# A nanobody against a bacterial DUF2007 domain-containing protein

Target sequence: MKRIFTGPSLEAKRLCAELMEIGIRPVERSDHNSSVMGGFTASIPDQVMLFITEEQFEKAAPIINAFMQEQQG

Starting nanobody: QVQLQESGGGLVQPGGSLRLSCAASGSSSSIYYFGWYRQAPGKQREQVATILLSGTTNYADSVKGRFTISRDNAKNTVYLQMNSLKPEDTAVYYCNALYFDEDDDAQQSWGQGTQVTVSS

Here is the predicted structure of the unmutated complex.
């Protein structure tokens, strides 16, 4: 499995929707539960990771690359 | 971290040809995706051509039949053969790559760009 995204859940949903249009469903992992279970501060980071297989990456690569360019501006 | 270095830009007359090269360094893993992009003054950067590790290519409509992207996986180098050049092809051409780093995370890199000028 290859990690293609780490960041806010809203952005993860956007990338996931684009990949699902070409028949790829990324595996999702979230780390926000560890922050909720510990001592609280004013805000909890919203962190979601998306993973795909290496076999899926060739088809996904144009979408991932365009998405990453939008994130950097 | 992968570093990209473009070369082969320059001044050429309309109808002429240039071959751009982009050499990738600093990675032991295969680069999955190479792309050539260009940006003319006052315009947004646009995709020109892309090539996947499999050799699958894609071209912007404005360059189809005139430009050819290729890659040499042994050298980690991508090329853009530009034929029948027109004044509207004048731009800074950028190399872009998508790869996995040592932690299996997707990363992208950009080159510094090479100027292509098509003028009489």
């Amino acid at each position: 499995m290859k990690r293609i995204f780490t960041g806010p859940s809203l952005e993860a949903k956007r990338l996931c929707a684009e990949l699902m249009e070409i028949g790829i469903r990324p595996v999702e992992r979230s780390d926000h539960n560890s922050s909720v279970m510990g001592g609280f501060t004013a805000s909890i980071p919203d962190q979601v990771m998306l993973f795909i297989t290496e076999e899926q990456f060739e088809k996904a690569a144009p979408i991932i690359n365009a998405f990453m360019q939008e994130q950097q501006g | 971290q992968v570093q990209l270095q473009e070369s082969g830009g320059g001044l050429v007359q309309p109808g002429g040809s240039l071959r751009l090269s982009c050499a990738a360094s600093g990675s032991s893993s295969s680069i999955y995706y190479f792309g050539w992009y260009r940006q003319a003054p006052g315009k947004q950067r646009e995709q020109v051509a892309t090539i996947l590790l499999s050799g699958t290519t894609n071209y912007a409509d404005s360059v189809k039949g005139r430009f050819t992207i290729s890659r040499d996986n042994a050298k980690n180098t991508v090329y853009l053969q530009m034929n029948s050049l027109k004044p509207e092809d004048t731009a800074v051409y950028y190399c872009n790559a998508l790869y996995f780093d040592e932690d299996d995370d997707a990363q992208q890199s950009w080159g510094q760009g090479t100027q292509v000028t098509v003028s009489s």

The site combines the target's N-terminal strand, including Lys2 and Arg3, with a helical face that includes Phe57, Glu58, Asn65 and Gln69. The nanobody's CDR3 pairs with the strand and reaches the helical face, where CDR1, CDR2 and framework residues join it. Numbering is sequential along each chain, not by an antibody scheme.

Every structure and effect reported here is computed, not measured. Each variant is made from the incumbent, the best design so far, and compared with it.

## The helical face and the strand edge

Is the L98I+D104S variant predicted to bind less well than the incumbent?

Result: Yes, less well. Leu98 lies across the target's Phe57, Ala61, Ile64, Asn65 and Met68, whereas isoleucine reaches only the last two. Ser104 keeps the backbone hydrogen bond to target Arg3 but gives up aspartate's salt bridge to Lys2. Either loss could be responsible.

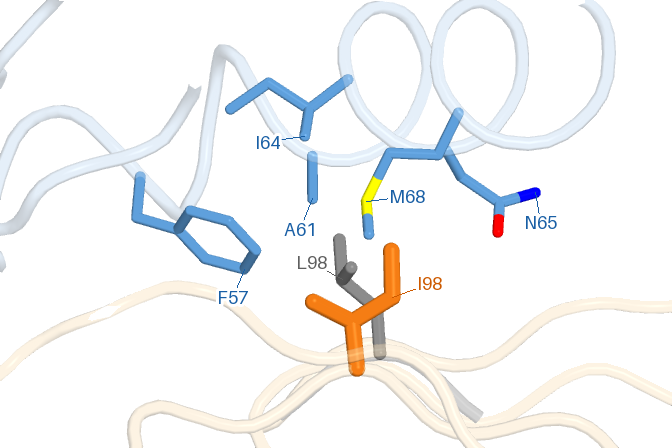
L98I beside target Phe57, Ala61, Ile64, Asn65 and Met68, with the old side chain gray, the new one orange and the target's residues blue. The close-ups each come from a single predicted structure, whose polar contacts are dashed; the description keeps to bonds found in a majority of the models.

How does S54R+L98M+Q107G affect the predicted favourability of binding?

Result: It goes down. Arg54 rests against target Glu58 without serine's hydrogen bond, despite the complementary charge. Met98 loses contact with target Ala61 and Met68, while position 107 only grazes the target either way. The individual costs cannot be separated.

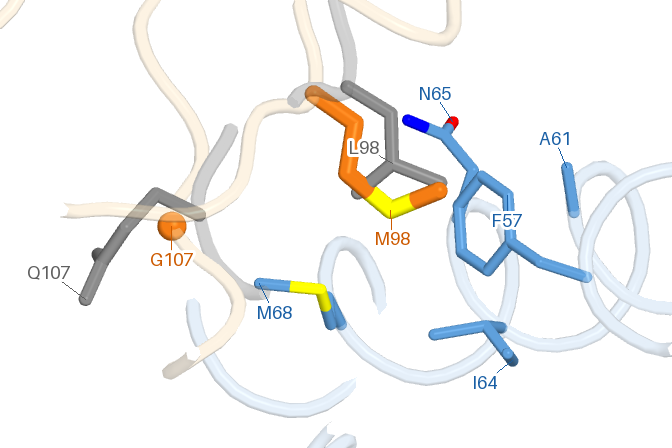
L98M and Q107G near target Phe57, Ala61, Ile64, Asn65 and Met68.

Would the S30T+Y33I variant be expected to bind more weakly or more strongly?

Result: Probably neither, so the incumbent stays. Ile33 gives up tyrosine's hydrogen bond to target Asn65 and its contact with Pro62, but reaches Phe57, perhaps an even trade. Position 30 has no lasting target contact.

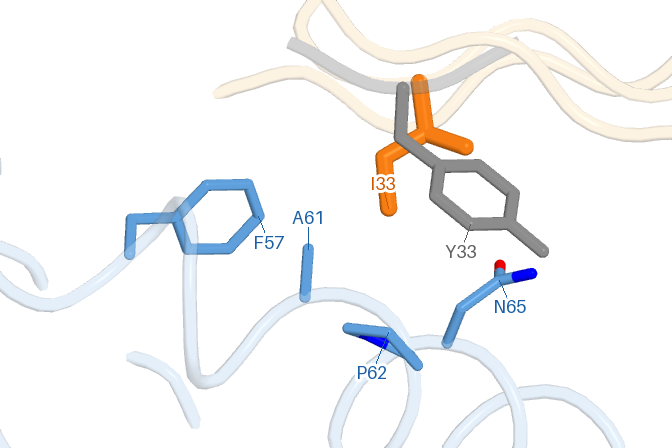
Y33I with target Phe57, Ala61, Pro62 and Asn65.

Up, down or flat: where does predicted binding go after Y33L+D105Y?

Result: Up, and this variant becomes the incumbent. Leu33 sits against target Ala61 and Asn65 without tyrosine's hydrogen bond. Tyr105 trades aspartate's salt bridge to target Arg3 for packing on Arg3 and Phe5 and a hydrogen bond to the Thr6 backbone. Wider coverage of the strand may help, though neither substitution is tested alone.

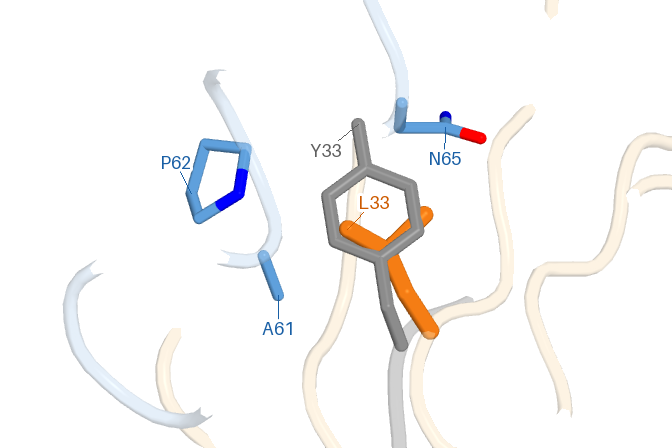
Y33L with target Ala61, Pro62 and Asn65.

Is F100L predicted to harm or help the complex?

Result: It helps, and Leu100 is carried forward. Both side chains lie against target Lys2 and Phe57. Elsewhere, the binder's Leu33 and Leu52 gain contact with target Pro62, while its Tyr32 loses hydrogen bonds to target Glu58. The smaller leucine may let the loops settle more closely on the helix.

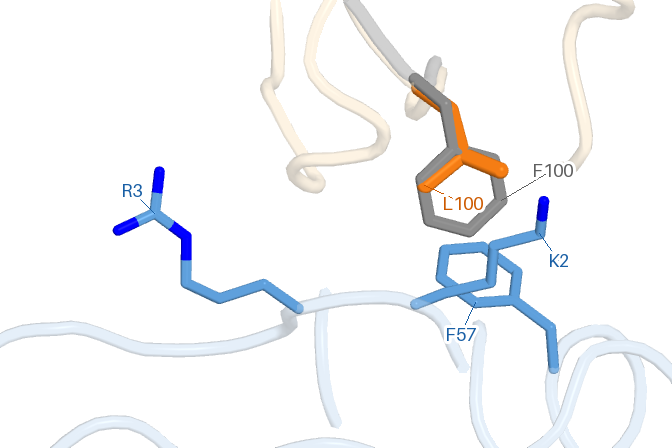
F100L with target Lys2, Arg3 and Phe57.

Which is predicted to bind more strongly, N96A+L100M or the incumbent?

Result: The incumbent. Alanine cannot make Asn96's hydrogen bond to target Asn65, and the binder's Tyr37 also loses its bond to target Gln69. Met100 keeps leucine's partners, so the polar losses are the likelier, though unproven, cause.

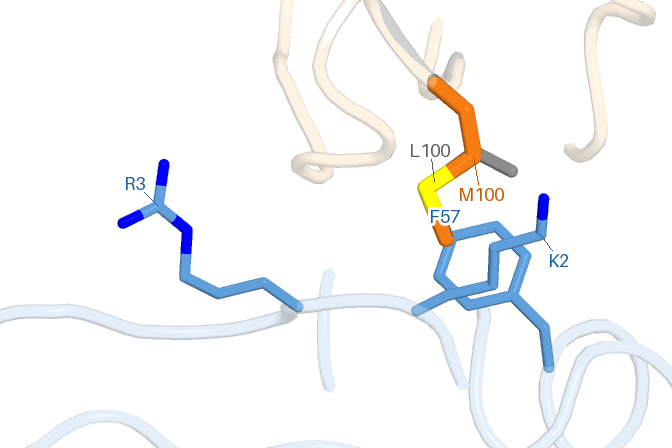
L100M with target Lys2, Arg3 and Phe57.

## CDR1 and CDR2 along the helix

Does the L33I variant bind less well in the prediction?

Result: Yes. Isoleucine touches the same target residues as leucine, Ala61, Pro62 and Asn65. However, the binder's Tyr37 loses its hydrogen bond to target Asn65, while Asn96 gains one to target Gln69. Branching next to the backbone may unsettle this polar network.

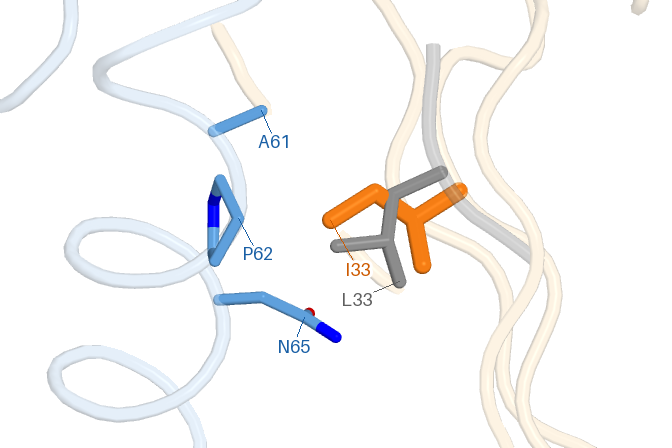
L33I with target Ala61, Pro62 and Asn65.

What does Y32S+L53W+S54T do to the computed favourability of binding?

Result: It lowers it. Ser32 still touches target Phe57 but offers far less surface than an aromatic ring. Trp53, like leucine, only brushes target Glu58. Thr54 keeps a hydrogen bond to Glu58 and adds packing, but loses the bond from its own backbone. No substitution can be singled out.

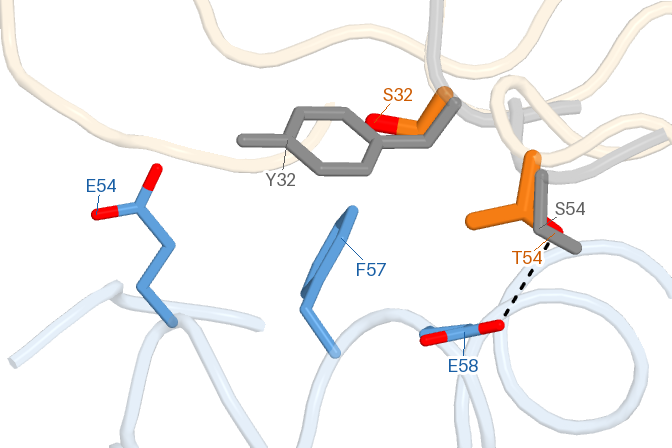
S54T and Y32S near target Glu54, Phe57 and Glu58.

Should we expect weaker or stronger binding from L52P+L100F?

Result: Much weaker, most likely. Pro52 retains leucine's contact with target Glu58 but not Pro62, which the binder's Leu33 also loses. Phe100 still meets target Lys2 and Phe57 but undoes an earlier gain. Proline's rigid backbone may add to that cost by distorting CDR2.

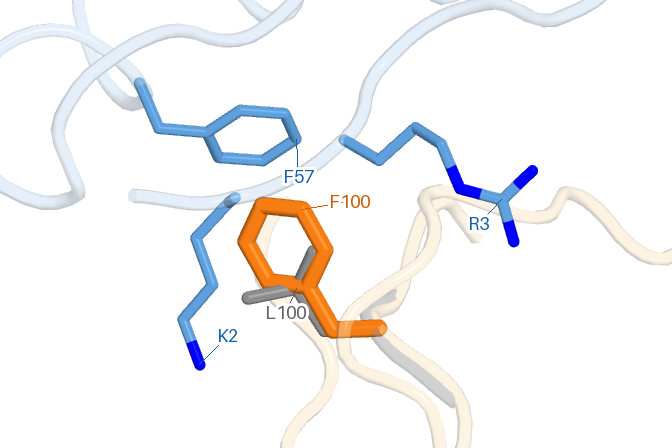
L100F with target Lys2, Arg3 and Phe57.

## CDR3 and the polar patch

After N96T, is predicted binding up, down or flat?

Result: Down. The shorter threonine hardly reaches target Asn65, so asparagine's hydrogen bond disappears, as does the bond from binder Tyr37 to target Gln69. Being polar seems insufficient here without the right reach.

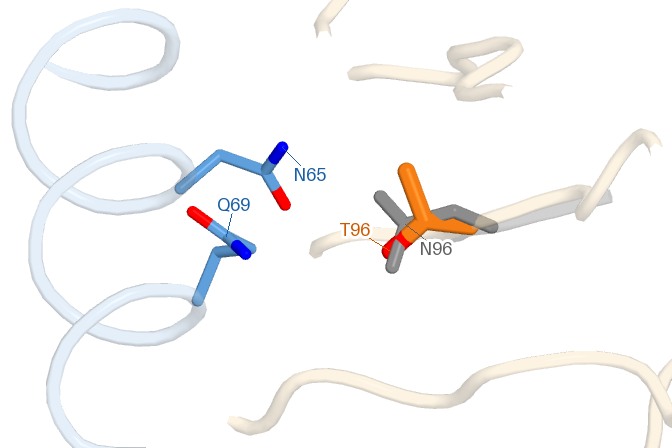
N96T with target Asn65 and Gln69.

Is N96E+A106V expected to be harmful or helpful?

Result: Very harmful. Glu96 bonds to target Gln69 instead of Asn65, and the binder's Leu98 loses contact with target Ile64 and Asn65. Val106 keeps alanine's backbone bond to target Arg3 and its contact with Phe57, adding Ile4. A misplaced charge or crowding by valine could explain the drop.

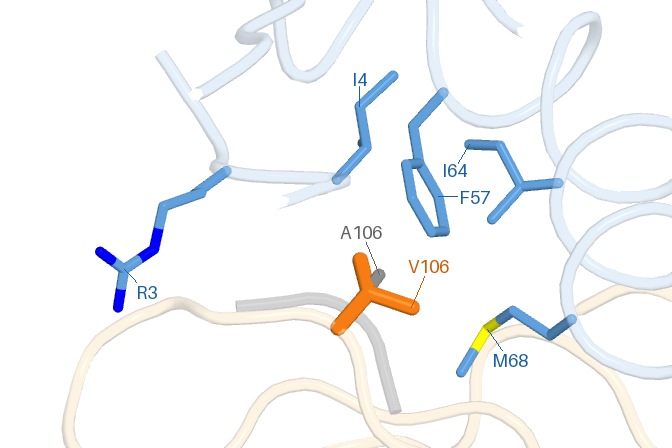
A106V with target Arg3, Ile4, Phe57, Ile64 and Met68.

How does S30T+Y32F+Q108L rank against the incumbent in predicted binding?

Result: The variant appears stronger and becomes the incumbent. Thr30 makes no lasting contact, and Phe32 rests on target Phe57 as tyrosine does. Leu108 gives up glutamine's hydrogen bond to the target's Met68 backbone but packs along Met68, Gln69 and Gln72, bonding to Gln72 through its own backbone. That broader contact is a plausible source of the gain, though it is not isolated.

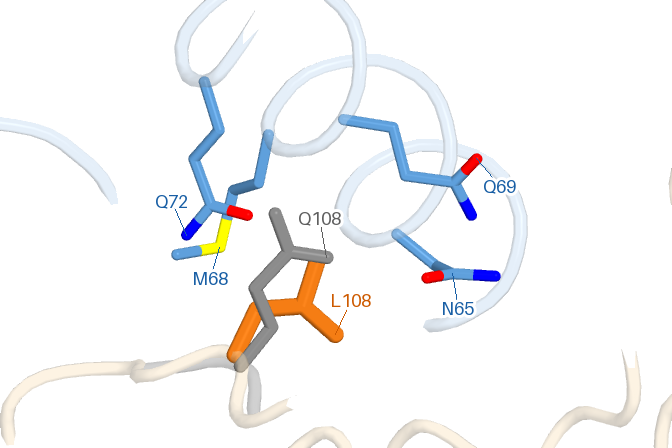
Q108L with target Asn65, Met68, Gln69 and Gln72.

## The loop margins and the strand pairing

Is the T56S variant predicted to bind less well?

Result: No, about as well, and the incumbent stays. Neither side chain at this CDR2 position holds the target, so removing a methyl group probably matters little.

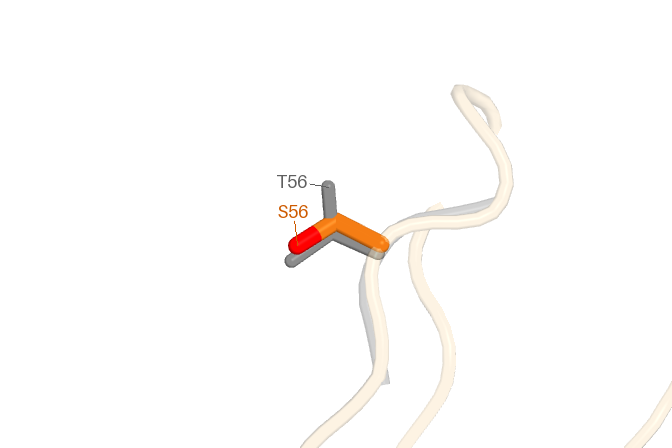
T56S, with no target residue close enough to draw.

How is the predicted favourability of binding affected by D104P?

Result: It falls sharply. Proline has neither aspartate's charge nor a backbone NH, and both the salt bridge to target Lys2 and the backbone bond to Arg3 vanish. The binder's Tyr105 also loses target Ile4, Phe5 and Thr6, suggesting that position 104 anchors its neighbour on the strand.

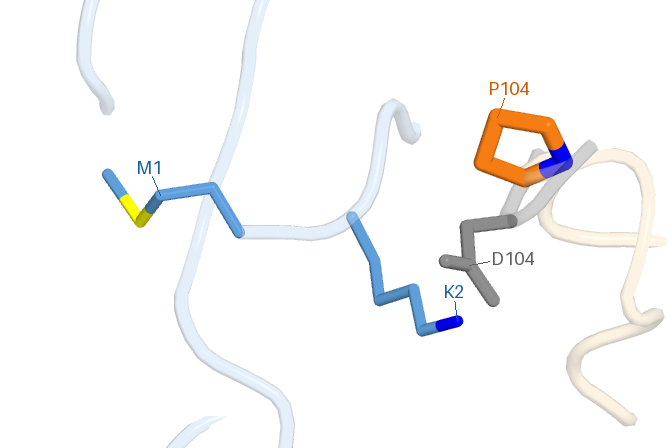
D104P with target Met1 and Lys2.

Would S28I make predicted binding weaker or stronger?

Result: Probably neither, and it is not kept. Like serine, Ile28 has no lasting contact, so its hydrophobic surface goes unused. The binder's Phe32 gains contact with target Glu54 without evident benefit.

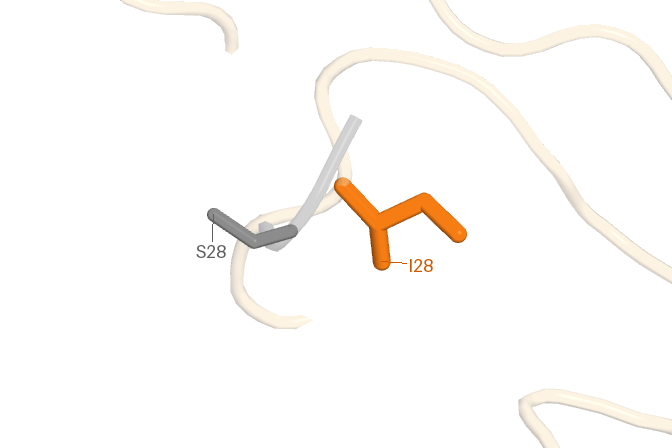
S28I, with no target residue close enough to draw.

Does F32Y+L98I send predicted binding up, down or leave it flat?

Result: Roughly flat, so the incumbent stays. Tyr32 keeps target Phe57 and adds a hydrogen bond to Glu54 and packing on Glu58. Ile98 also keeps target Phe57 but exchanges Ala61 and Ile64 for Asn65. Gains and losses may cancel, or both substitutions may be neutral.

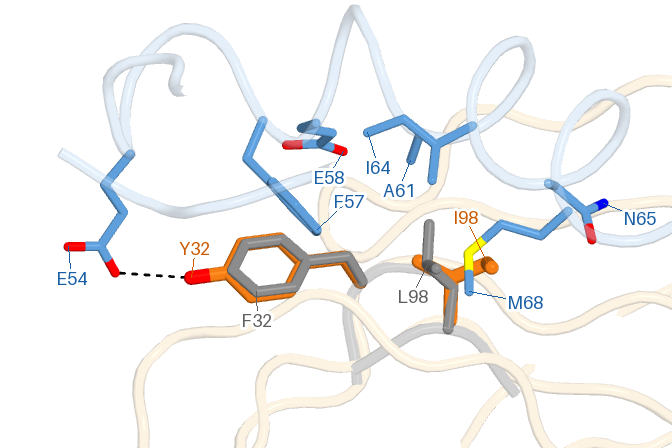
L98I and F32Y near target Glu54, Phe57, Glu58, Ala61, Ile64, Asn65 and Met68.

## The whole interface

The best design carries S30T+Y32F+Y33L+F100L+D105Y+Q108L. It is predicted to bind far better than the starting nanobody, with a confidently modelled interface.

Final sequence: QVQLQESGGGLVQPGGSLRLSCAASGSSSTIFLFGWYRQAPGKQREQVATILLSGTTNYADSVKGRFTISRDNAKNTVYLQMNSLKPEDTAVYYCNALYLDEDDYAQLSWGQGTQVTVSS

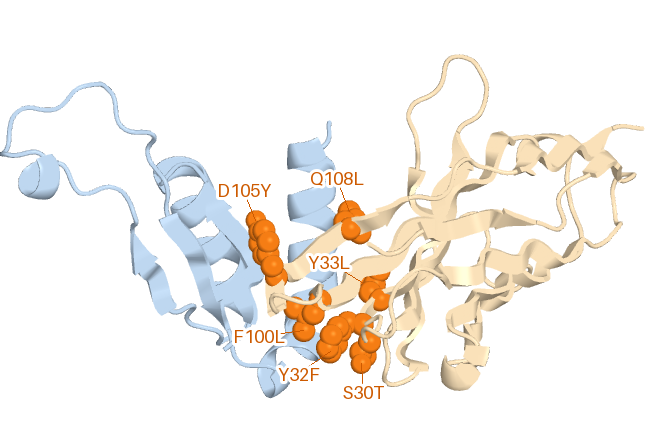
The whole final complex, with the target pale blue, the binder pale orange and side chains that differ from the start as orange spheres.

Along the target's strand, the predictions favor an intact backbone pairing with Arg3 through binder Asp104 and Ala106, with Asp104's negative charge facing target Lys2. The best design also spreads Tyr105 over target Arg3 to Thr6.

On the helical face, they favor nonpolar packing around target Phe57, Ala61 and Pro62. Leucine is preferred to isoleucine at binder position 33 and to phenylalanine at 100. Leucines at 52, 98 and 108 and an aromatic ring at 32 complete the best design's packing, though their separate contributions are less certain. The polar patches appear to want well-placed hydrogen bonds: binder Ser54 to target Glu58, Asn96 to target Asn65, and Tyr37 to target Asn65 and Gln69.

The predictions argue against proline at binder position 104, probably also at 52, and against replacing Asn96, since every variant that does so fares worse. The substitutions tried at 28 and 56, away from the target, offer no predicted gain.